# A minibinder on the helical face of an AbiTii domain protein

The target is an AbiTii domain-containing protein from Arhodomonas sp. KWT, possibly a single domain of it. Its site is mostly helical, with leucine and valine side chains bordered by polar residues and a loop.

Target sequence: MACVIAEIRDEAQSGGRVAPLVQRAVLLATVLRTRHTLDWLKTELNGYAHDATLPDYRRGDGGVLIAWRPGDGWIQAPISPAMASRLSHFELRTGVEDLETQIEEQGPRGAARMEFDGDELAALQQEARLDTRLSLALPQTAIPTVLETVRQGLIAWADAMLEAGVEGEGSAFSREERTLAEPVDEDFHNLVETAAEHARAQVAASSSRRRGFFSRLFAG

Starting binder, 65 residues: MEYFEKEMIRFLEDEEVFEKLSNSEILTIIFRFLDKGPKKFGLSEEEFEKLAEKFLKIISERRRR

Computed backbone of the complex, before any changes:
């Protein structure tokens, strides 16, 4: 028998696109009245306001300042190690659909970039003594960490709901099932925190295997 | 509730009209509706949730095709 919660879980586990999964989950959380879950899903779908506190899985230190060079394209900016370290912080505020589109478009050789606003750009150009365009290249793990965290959060949520006895009848849920969903919703931030740790480990392990393989091939 | 919003609800409740919309069009309408909340449409929370339930059913059925 088809259950919307199980369908979302199964599709997430099989590598379905995250944004459509989140869209369906927003509807499901609305029907179930799970407020904490709903707030998180809507924020991850739509993005975080400029002044909102970002969760840890959307921040990091590993950005690389890059400069545009006519004829060569983007190259690593020729700045001191101290300046490079200071400028390595990145924040990913856009929604999961934008992030998925960005990673699909970048291809295996591309890197996602963050742009600077005009005043920030001018200040960086002055400090770096460069008059070309500047951007911050994101680590290859940055966007995958967000997407995998959201995927793992959906899986954990769906599993917890099913375990609590929230099955529904198609897309309809009883008053009793909404009551059963309340403890899952109250604990939801712990589910996300655990999902983020799992996602970080998965993405790091995948990246590490890839780097180790290439290093051994070209060592020498 | 504005006349336009009432007509959108009627269209989404009519399965025959719904069959003519693309998945992208349906999702746009649904999320514009959800973003505004029940107060904007003059609905109780229960009425709004019932409509969200119908939207969820529609999306799930179209994915199974």
């Amino acid at each position: 028998m088809a259950c919307v919660i199980a369908e979302i879980r199964d599709e997430a586990q099989s590598g379905g696109r995250v944004a459509p999964l989140v869209q369906r989950a927003v509807l499901l959380a609305t029907v179930l009245r799970t407020r904490h879950t709903l707030d998180w899903l809507k924020t991850e779908l739509n993005g975080y306001a400029h002044d909102a506190t970002l969760p840890d899985y959307r921040r990091g230190d590993g950005g690389v300042l890059i400069a545009w060079r006519p004829g060569d394209g983007w190259i690593q900016a020729p700045i001191s190690p101290a300046m490079a370290s200071r400028l390595s912080h990145f924040e990913l505020r856009t929604g999961v659909e934008d992030l998925e589109t960005q990673i699909e478009e970048q291809g295996p050789r591309g890197a996602a970039r963050m742009e600077f606003d005009g005043d920030e750009l001018a200040a960086l150009q002055q400090e770096a003594r460069l008059d070309t365009r500047l951007s911050l290249a994101l680590p290859q793990t940055a966007i995958p960490t967000v997407l995998e965290t959201v995927r793992q959060g959906l899986i954990a949520w769906a599993d917890a709901m099913l375990e609590a006895g929230v099955e529904g009848e198609g897309s309809a849920f009883s008053r009793e099932e909404r009551t059963l969903a309340e403890p899952v919703d109250e604990d939801f931030h712990n589910l996300v925190e655990t999902a983020a740790e799992h996602a970080r480990a998965q993405v790091a392990a995948s990246s590490s295997r890839r780097r180790g393989f290439f290093s051994r091939l070209f060592a020498g | 509730m504005e006349y336009f919003e009432k007509e959108m609800i009627r269209f989404l409740e009519d399965e025959e009209v719904f069959e003519k919309l693309s998945n992208s069009e349906i999702l746009t309408i649904i999320f514009r509706f959800l973003d505004k909340g029940p107060k904007k449409f003059g609905l109780s929370e229960e009425e709004f949730e019932k409509l969200a339930e119908k939207f969820l059913k529609i999306i799930s059925e179209r994915r199974r095709r």

The binder initially presents its third and fourth helices to the surface around target L27. Every structure and outcome here comes from computer prediction, with no laboratory measurement. Each variant mutates the working design, meaning the best binder so far, and is compared with it.

## The polar border

The first variant changes S to G at position 24, F to Y at 31, E to Q at 49 and S to A at 60. Binder F31 rests on target L45 and E49 pairs with target R33, while the serines make little contact. Together, the mutations appear to enhance modeled binding greatly, and all are kept.

Y31 retains target L45, adds Q23 and V26, and hydrogen-bonds to N46. Q49 trades its salt bridge for a hydrogen bond to the backbone of target T30. These bonds plausibly help, though no mutation can be credited alone.

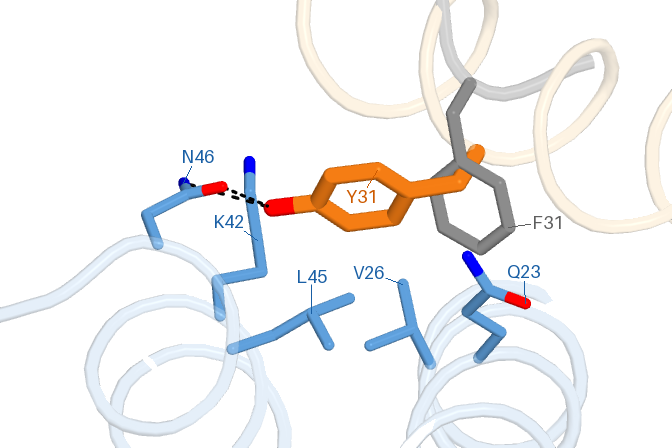
F to Y at position 31, old side chain gray and new orange, with target Q23, V26, L45 and N46 in blue. In every panel, a dashed line is a polar contact in that particular model; the text goes by what most predictions agree on, which may be fewer bonds.

Next come L to M at position 27, E to D at 53, R to K at 63 and R to A at 64. Binder L27 touches target Q23 and R24, E53 and R63 form salt bridges to target R178 and E11 respectively, and R64 grazes the surface. We'd expect binding to be much weaker than the working design's. No reliable bound arrangement emerges to show why.

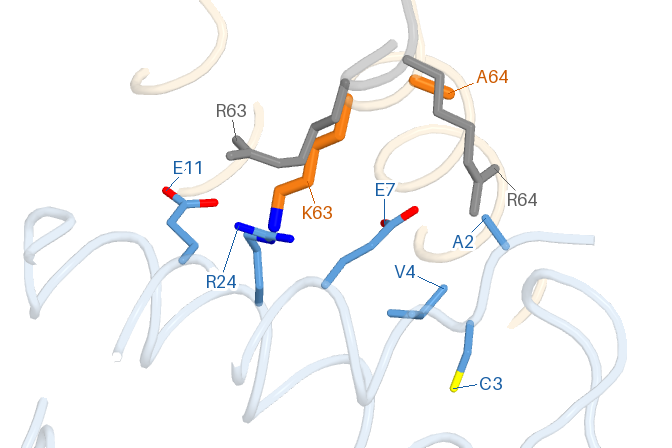
R to K at position 63 and R to A at 64, overlaid on the earlier pose near target E7, E11 and R24.

Another variant makes only E to D at position 53, where glutamate lies on target V31 and pairs with R178. I'd call this a heavy loser for predicted binding, with no dependable docking. Aspartate keeps the charge but is one methylene shorter, so reach probably matters. This mutation could suffice to explain the preceding loss.

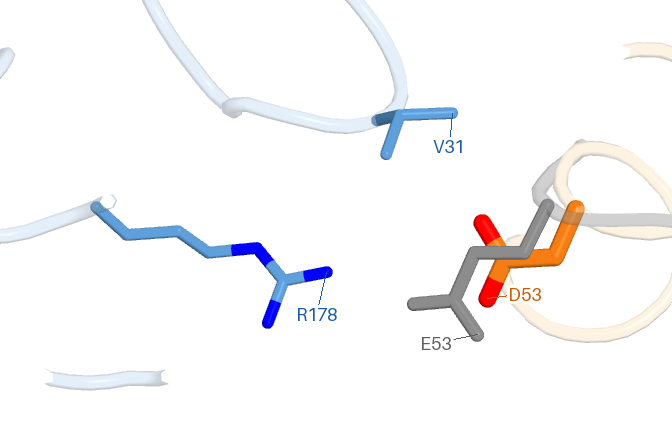
E to D at position 53, overlaid on the earlier pose beside target V31 and R178.

## The hydrophobic center and its flanks

L to F at positions 34 and 56 replaces leucines that touch target V26 and L27, and target V4, L27, V31 and S171, respectively. The model expects binding to fall sharply. Both rings reach target L27, but the binder shifts and loses its hydrogen bonds to target N46 and T30, suggesting too much bulk.

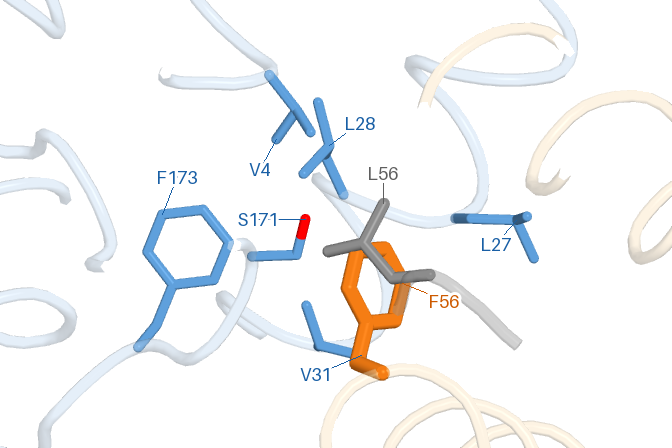
L to F at position 56, among target L27, L28, V31 and S171.

Q to R at position 49 and I to L at 59 alter the hydrogen-bond partner of target T30 and a light contact with target L27. With both applied, predicted binding is greatly reduced, and the binder's placement is uncertain. Arginine may be repelled by target R33, although its effect is not isolated.

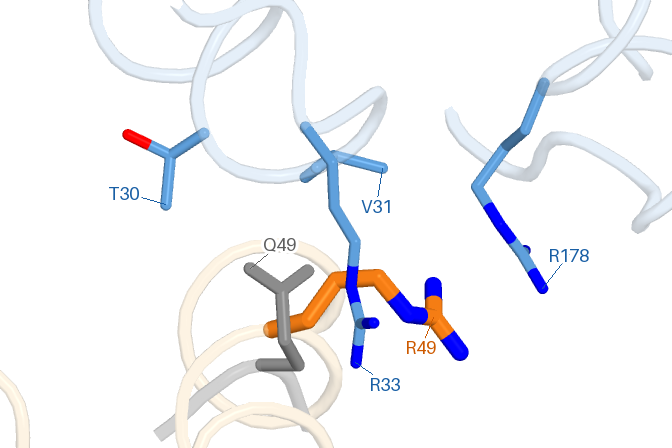
Q to R at position 49, near target T30, R33 and R178.

The next variant combines Q to D at position 49, A to M at 52, L to A at 56 and K to E at 57. Q49 meets target T30 and R33, L56 covers the hydrophobic center, and the others make glancing contacts. Modeled binding appears severely impaired, with no convincing complex. Removing most of the leucine's nonpolar surface is one plausible cause.

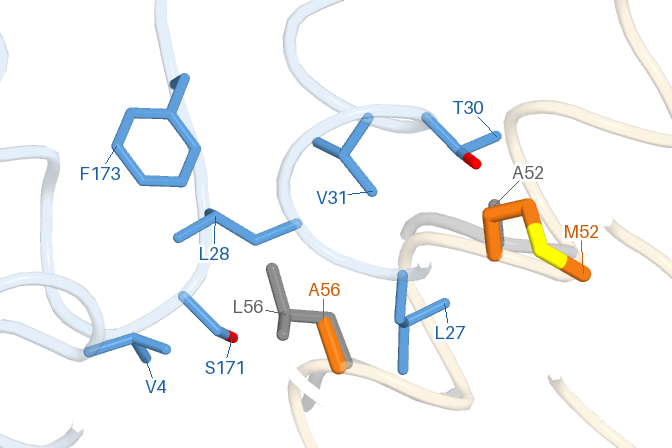
L to A at position 56 and A to M at 52, overlaid on the earlier pose near target L27, T30 and V31.

## The binder's third helix

L to M at position 27 now appears alone, replacing the leucine against target Q23 and R24. We'd expect binding to be stronger than the working design's, and the mutation is kept. Methionine holds both contacts and adds target L27, probably because its flexible, unbranched chain reaches farther. Its earlier companions evidently masked a useful change.

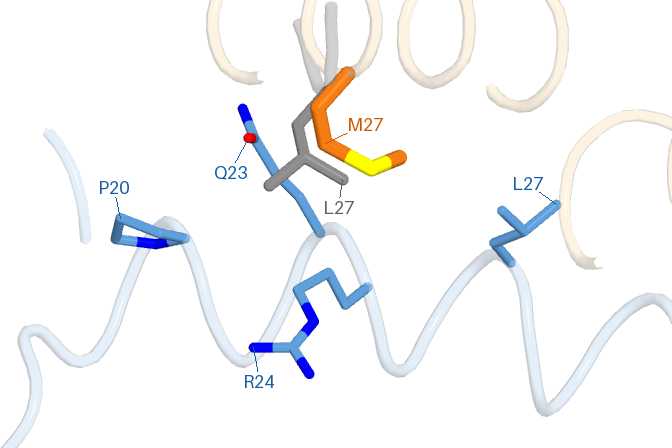
L to M at position 27, beside target Q23, R24 and L27.

R to K at position 32 accompanies D to N at 35. R32 has no steady partner, whereas D35 hydrogen-bonds to target N46. I'd call the pair a winner for predicted binding, and both carry forward.

K32 only brushes target Q23 and N35 makes no lasting contact, so their own contacts do not explain the gain. The binder does shift: M27 leaves target Q23 for V4 and L28, and Y31 gains target L27 while losing its hydrogen bond to N46. This added nonpolar packing may be responsible.

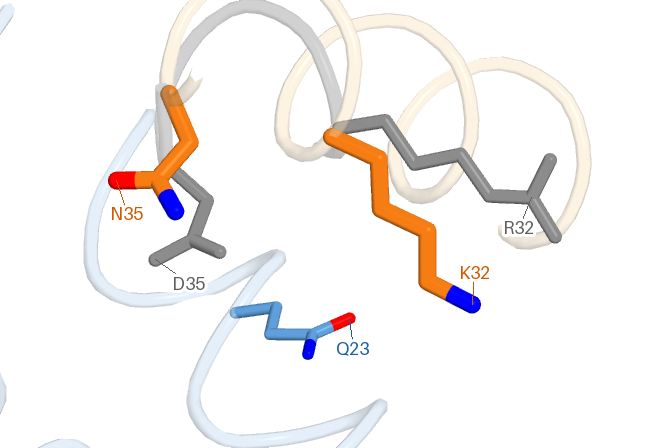
D to N at position 35 and R to K at 32 near target Q23, with the old binder overlaid on the new pose.

A further variant makes N to T at position 23, T to V at 28, I to L at 59 and R to A at 64. N23 and T28 touch lightly, I59 rests on target S171, and R64 pairs with target E169. The model expects binding to fall steeply. Both loop contacts vanish, and M27 loses target V4, L27 and L28, so the cost may be spread across both helices.

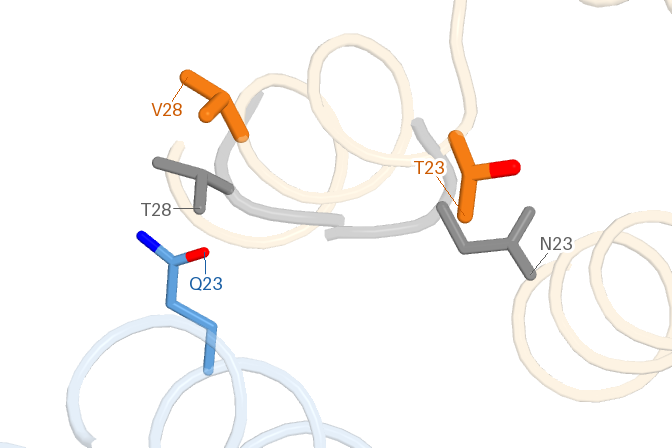
T to V at position 28 and N to T at 23, with target Q23 and the old binder overlaid on the new pose.

## Between the target's helix and loop

Here the mutations are N to Q at position 23, L to V at 34, Q to F at 49 and L to P at 56. N23 and L34 skim the target, Q49 lies on target T30 and R33, and L56 contacts target L27, V31 and S171. Predicted binding is much reduced. P56 still packs but lacks the backbone hydrogen bond to target S171, and the binder moves. Proline may distort the fourth helix.

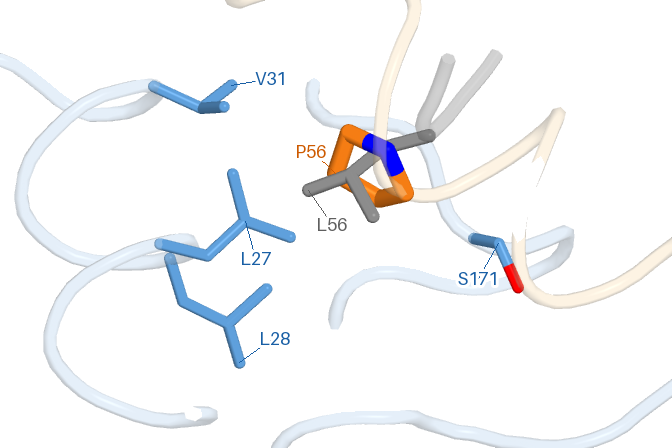
L to P at position 56, among target L27, L28, V31 and S171.

Another combination is N to Y at position 23, L to E at 34, L to S at 56 and A to N at 60. The first two original residues touch lightly, while L56 and A60 make backbone hydrogen bonds with target S171. The set appears to impair modeled binding severely, leaving no credible placement. Polar side chains probably suit the surface around target L27 poorly.

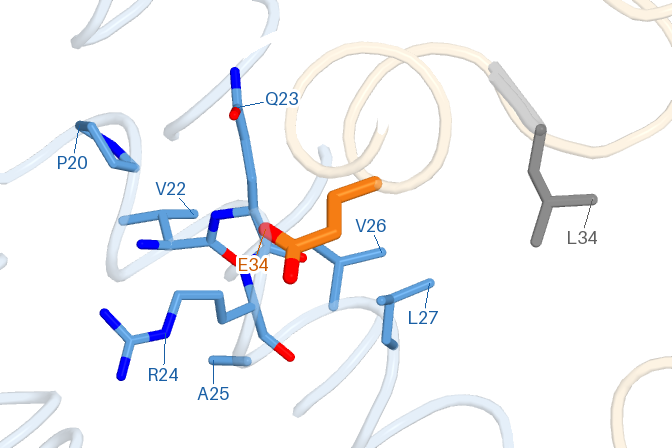
L to E at position 34, overlaid on the earlier pose near target Q23, V26 and L27.

Q to E at position 49, A to L at 52, L to Q at 56 and K to P at 57 come together. Q49 and L56 sit against target T30 and V31 respectively, while A52 and K57 make marginal contact. We'd expect far weaker binding than the working design's. No clear docking results, and lost nonpolar packing or a proline within the helix could each contribute.

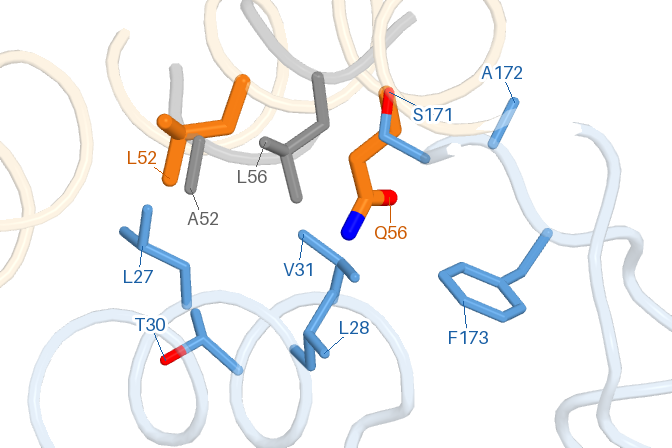
L to Q at position 56 and A to L at 52, overlaid on the earlier pose near target L27, V31 and S171.

L to Q at position 56, taken alone, replaces the side chain spanning target L27, V31 and S171. I'd call it a major loser for predicted binding. Glutamine touches target L27 and L28 but gives up V31 and S171 as the binder shifts. An amide is probably costly to bury in this nonpolar patch.

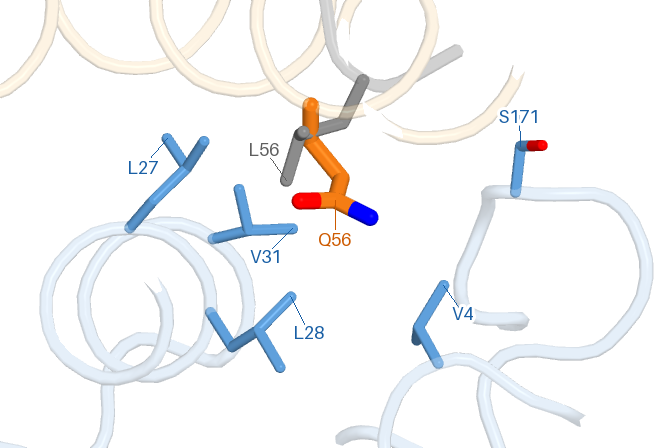
L to Q at position 56, with target L27, L28, V31 and S171.

## The edges of the contact face

Q to Y at position 49 and I to T at 59 replace residues lying on target T30 and R33, and on target S171, respectively. The model expects binding to drop substantially. Tyrosine keeps glutamine's partners, but T59 loses target S171 and M27 slips off target V4 and L28, which may account for the decline.

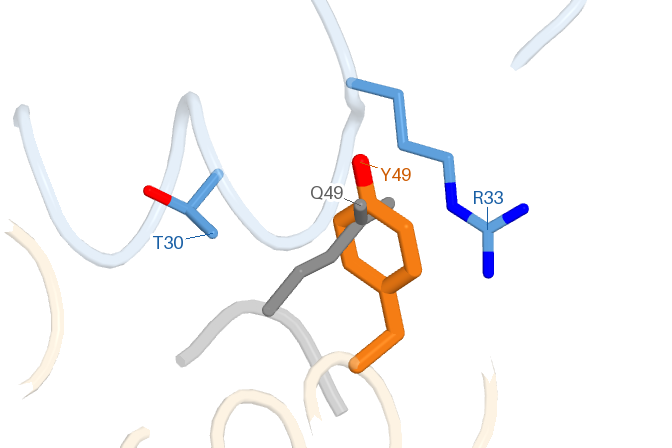
Q to Y at position 49, beside target T30 and R33.

The next set is G to A at position 24, F to W at 48, E to Q at 53 and I to V at 59. The original residues respectively graze target R24, rest on T30, pair with R178 and contact S171. With these mutations applied, predicted binding is reduced. A24 packs against target R24 and W48 adds target L27, apparently too little to offset the lost salt bridge and looser loop contact.

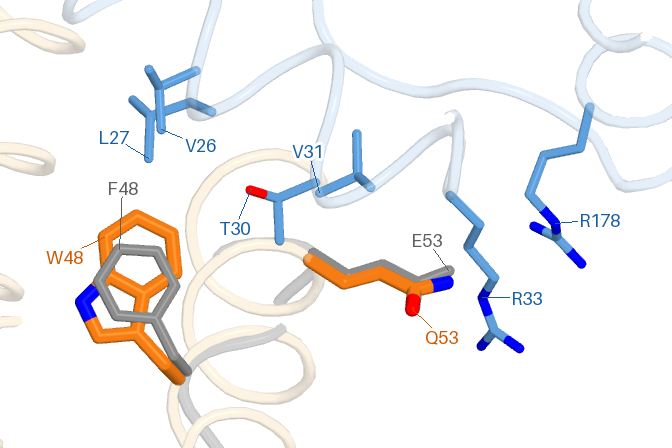
F to W at position 48 and E to Q at 53, near target L27, T30, V31 and R178.

T to S at position 28 removes a methyl group from a residue that just brushes target P20, Q23 and R24. The mutation appears to impair modeled binding. Serine grazes only target Q23, and the binder shifts: Y31 regains its hydrogen bond to target N46 while M27 loses target V4 and L28. Threonine may therefore help set the binder's orientation.

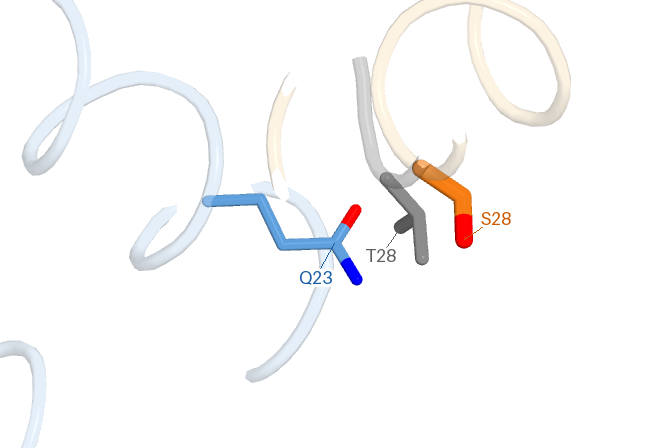
T to S at position 28 near target Q23, with the old binder overlaid on the new pose.

## The whole interface

The best design, predicted to bind far better than the start, carries G24, M27, Y31, K32, N35, Q49 and A60. Its interface is modeled with confidence.

Final sequence: MEYFEKEMIRFLEDEEVFEKLSNGEIMTIIYKFLNKGPKKFGLSEEEFQKLAEKFLKIIAERRRR

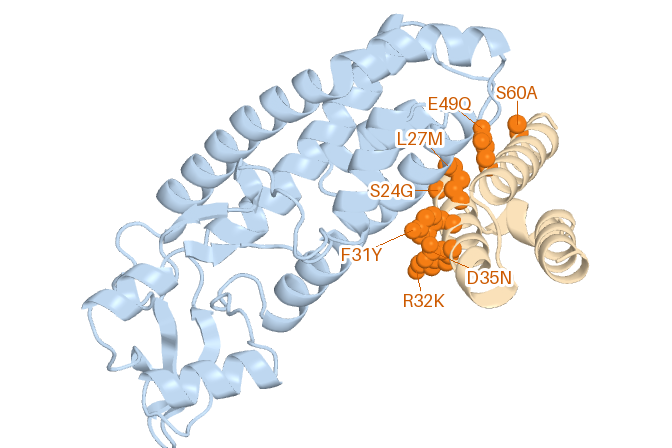
The final complex, with the target pale blue, the binder pale orange and side chains that differ from the start as orange spheres.

The predictions favor a binder that surrounds target L27 with nonpolar surface: methionine at 27, isoleucine at 30, a tyrosine ring at 31 and leucine at 56. At the border they favor glutamate at 53, long enough to reach target R178, and threonine at 28. Single mutations support the choices at 27, 28, 53 and 56. Support for Y31, for Q49 against target T30 and R33, and for I59, A60 and R64 along the target's loop comes only from combinations.

The predictions disfavor a shorter acid at 53, serine at 28 and a polar residue at 56. Less certainly, they argue against aromatic bulk at 34 and 56 and proline in the fourth helix. Several weaker variants restore the hydrogen bond to target N46, so the modeled interface seems to value it less than keeping binder M27 against target V4 and L28.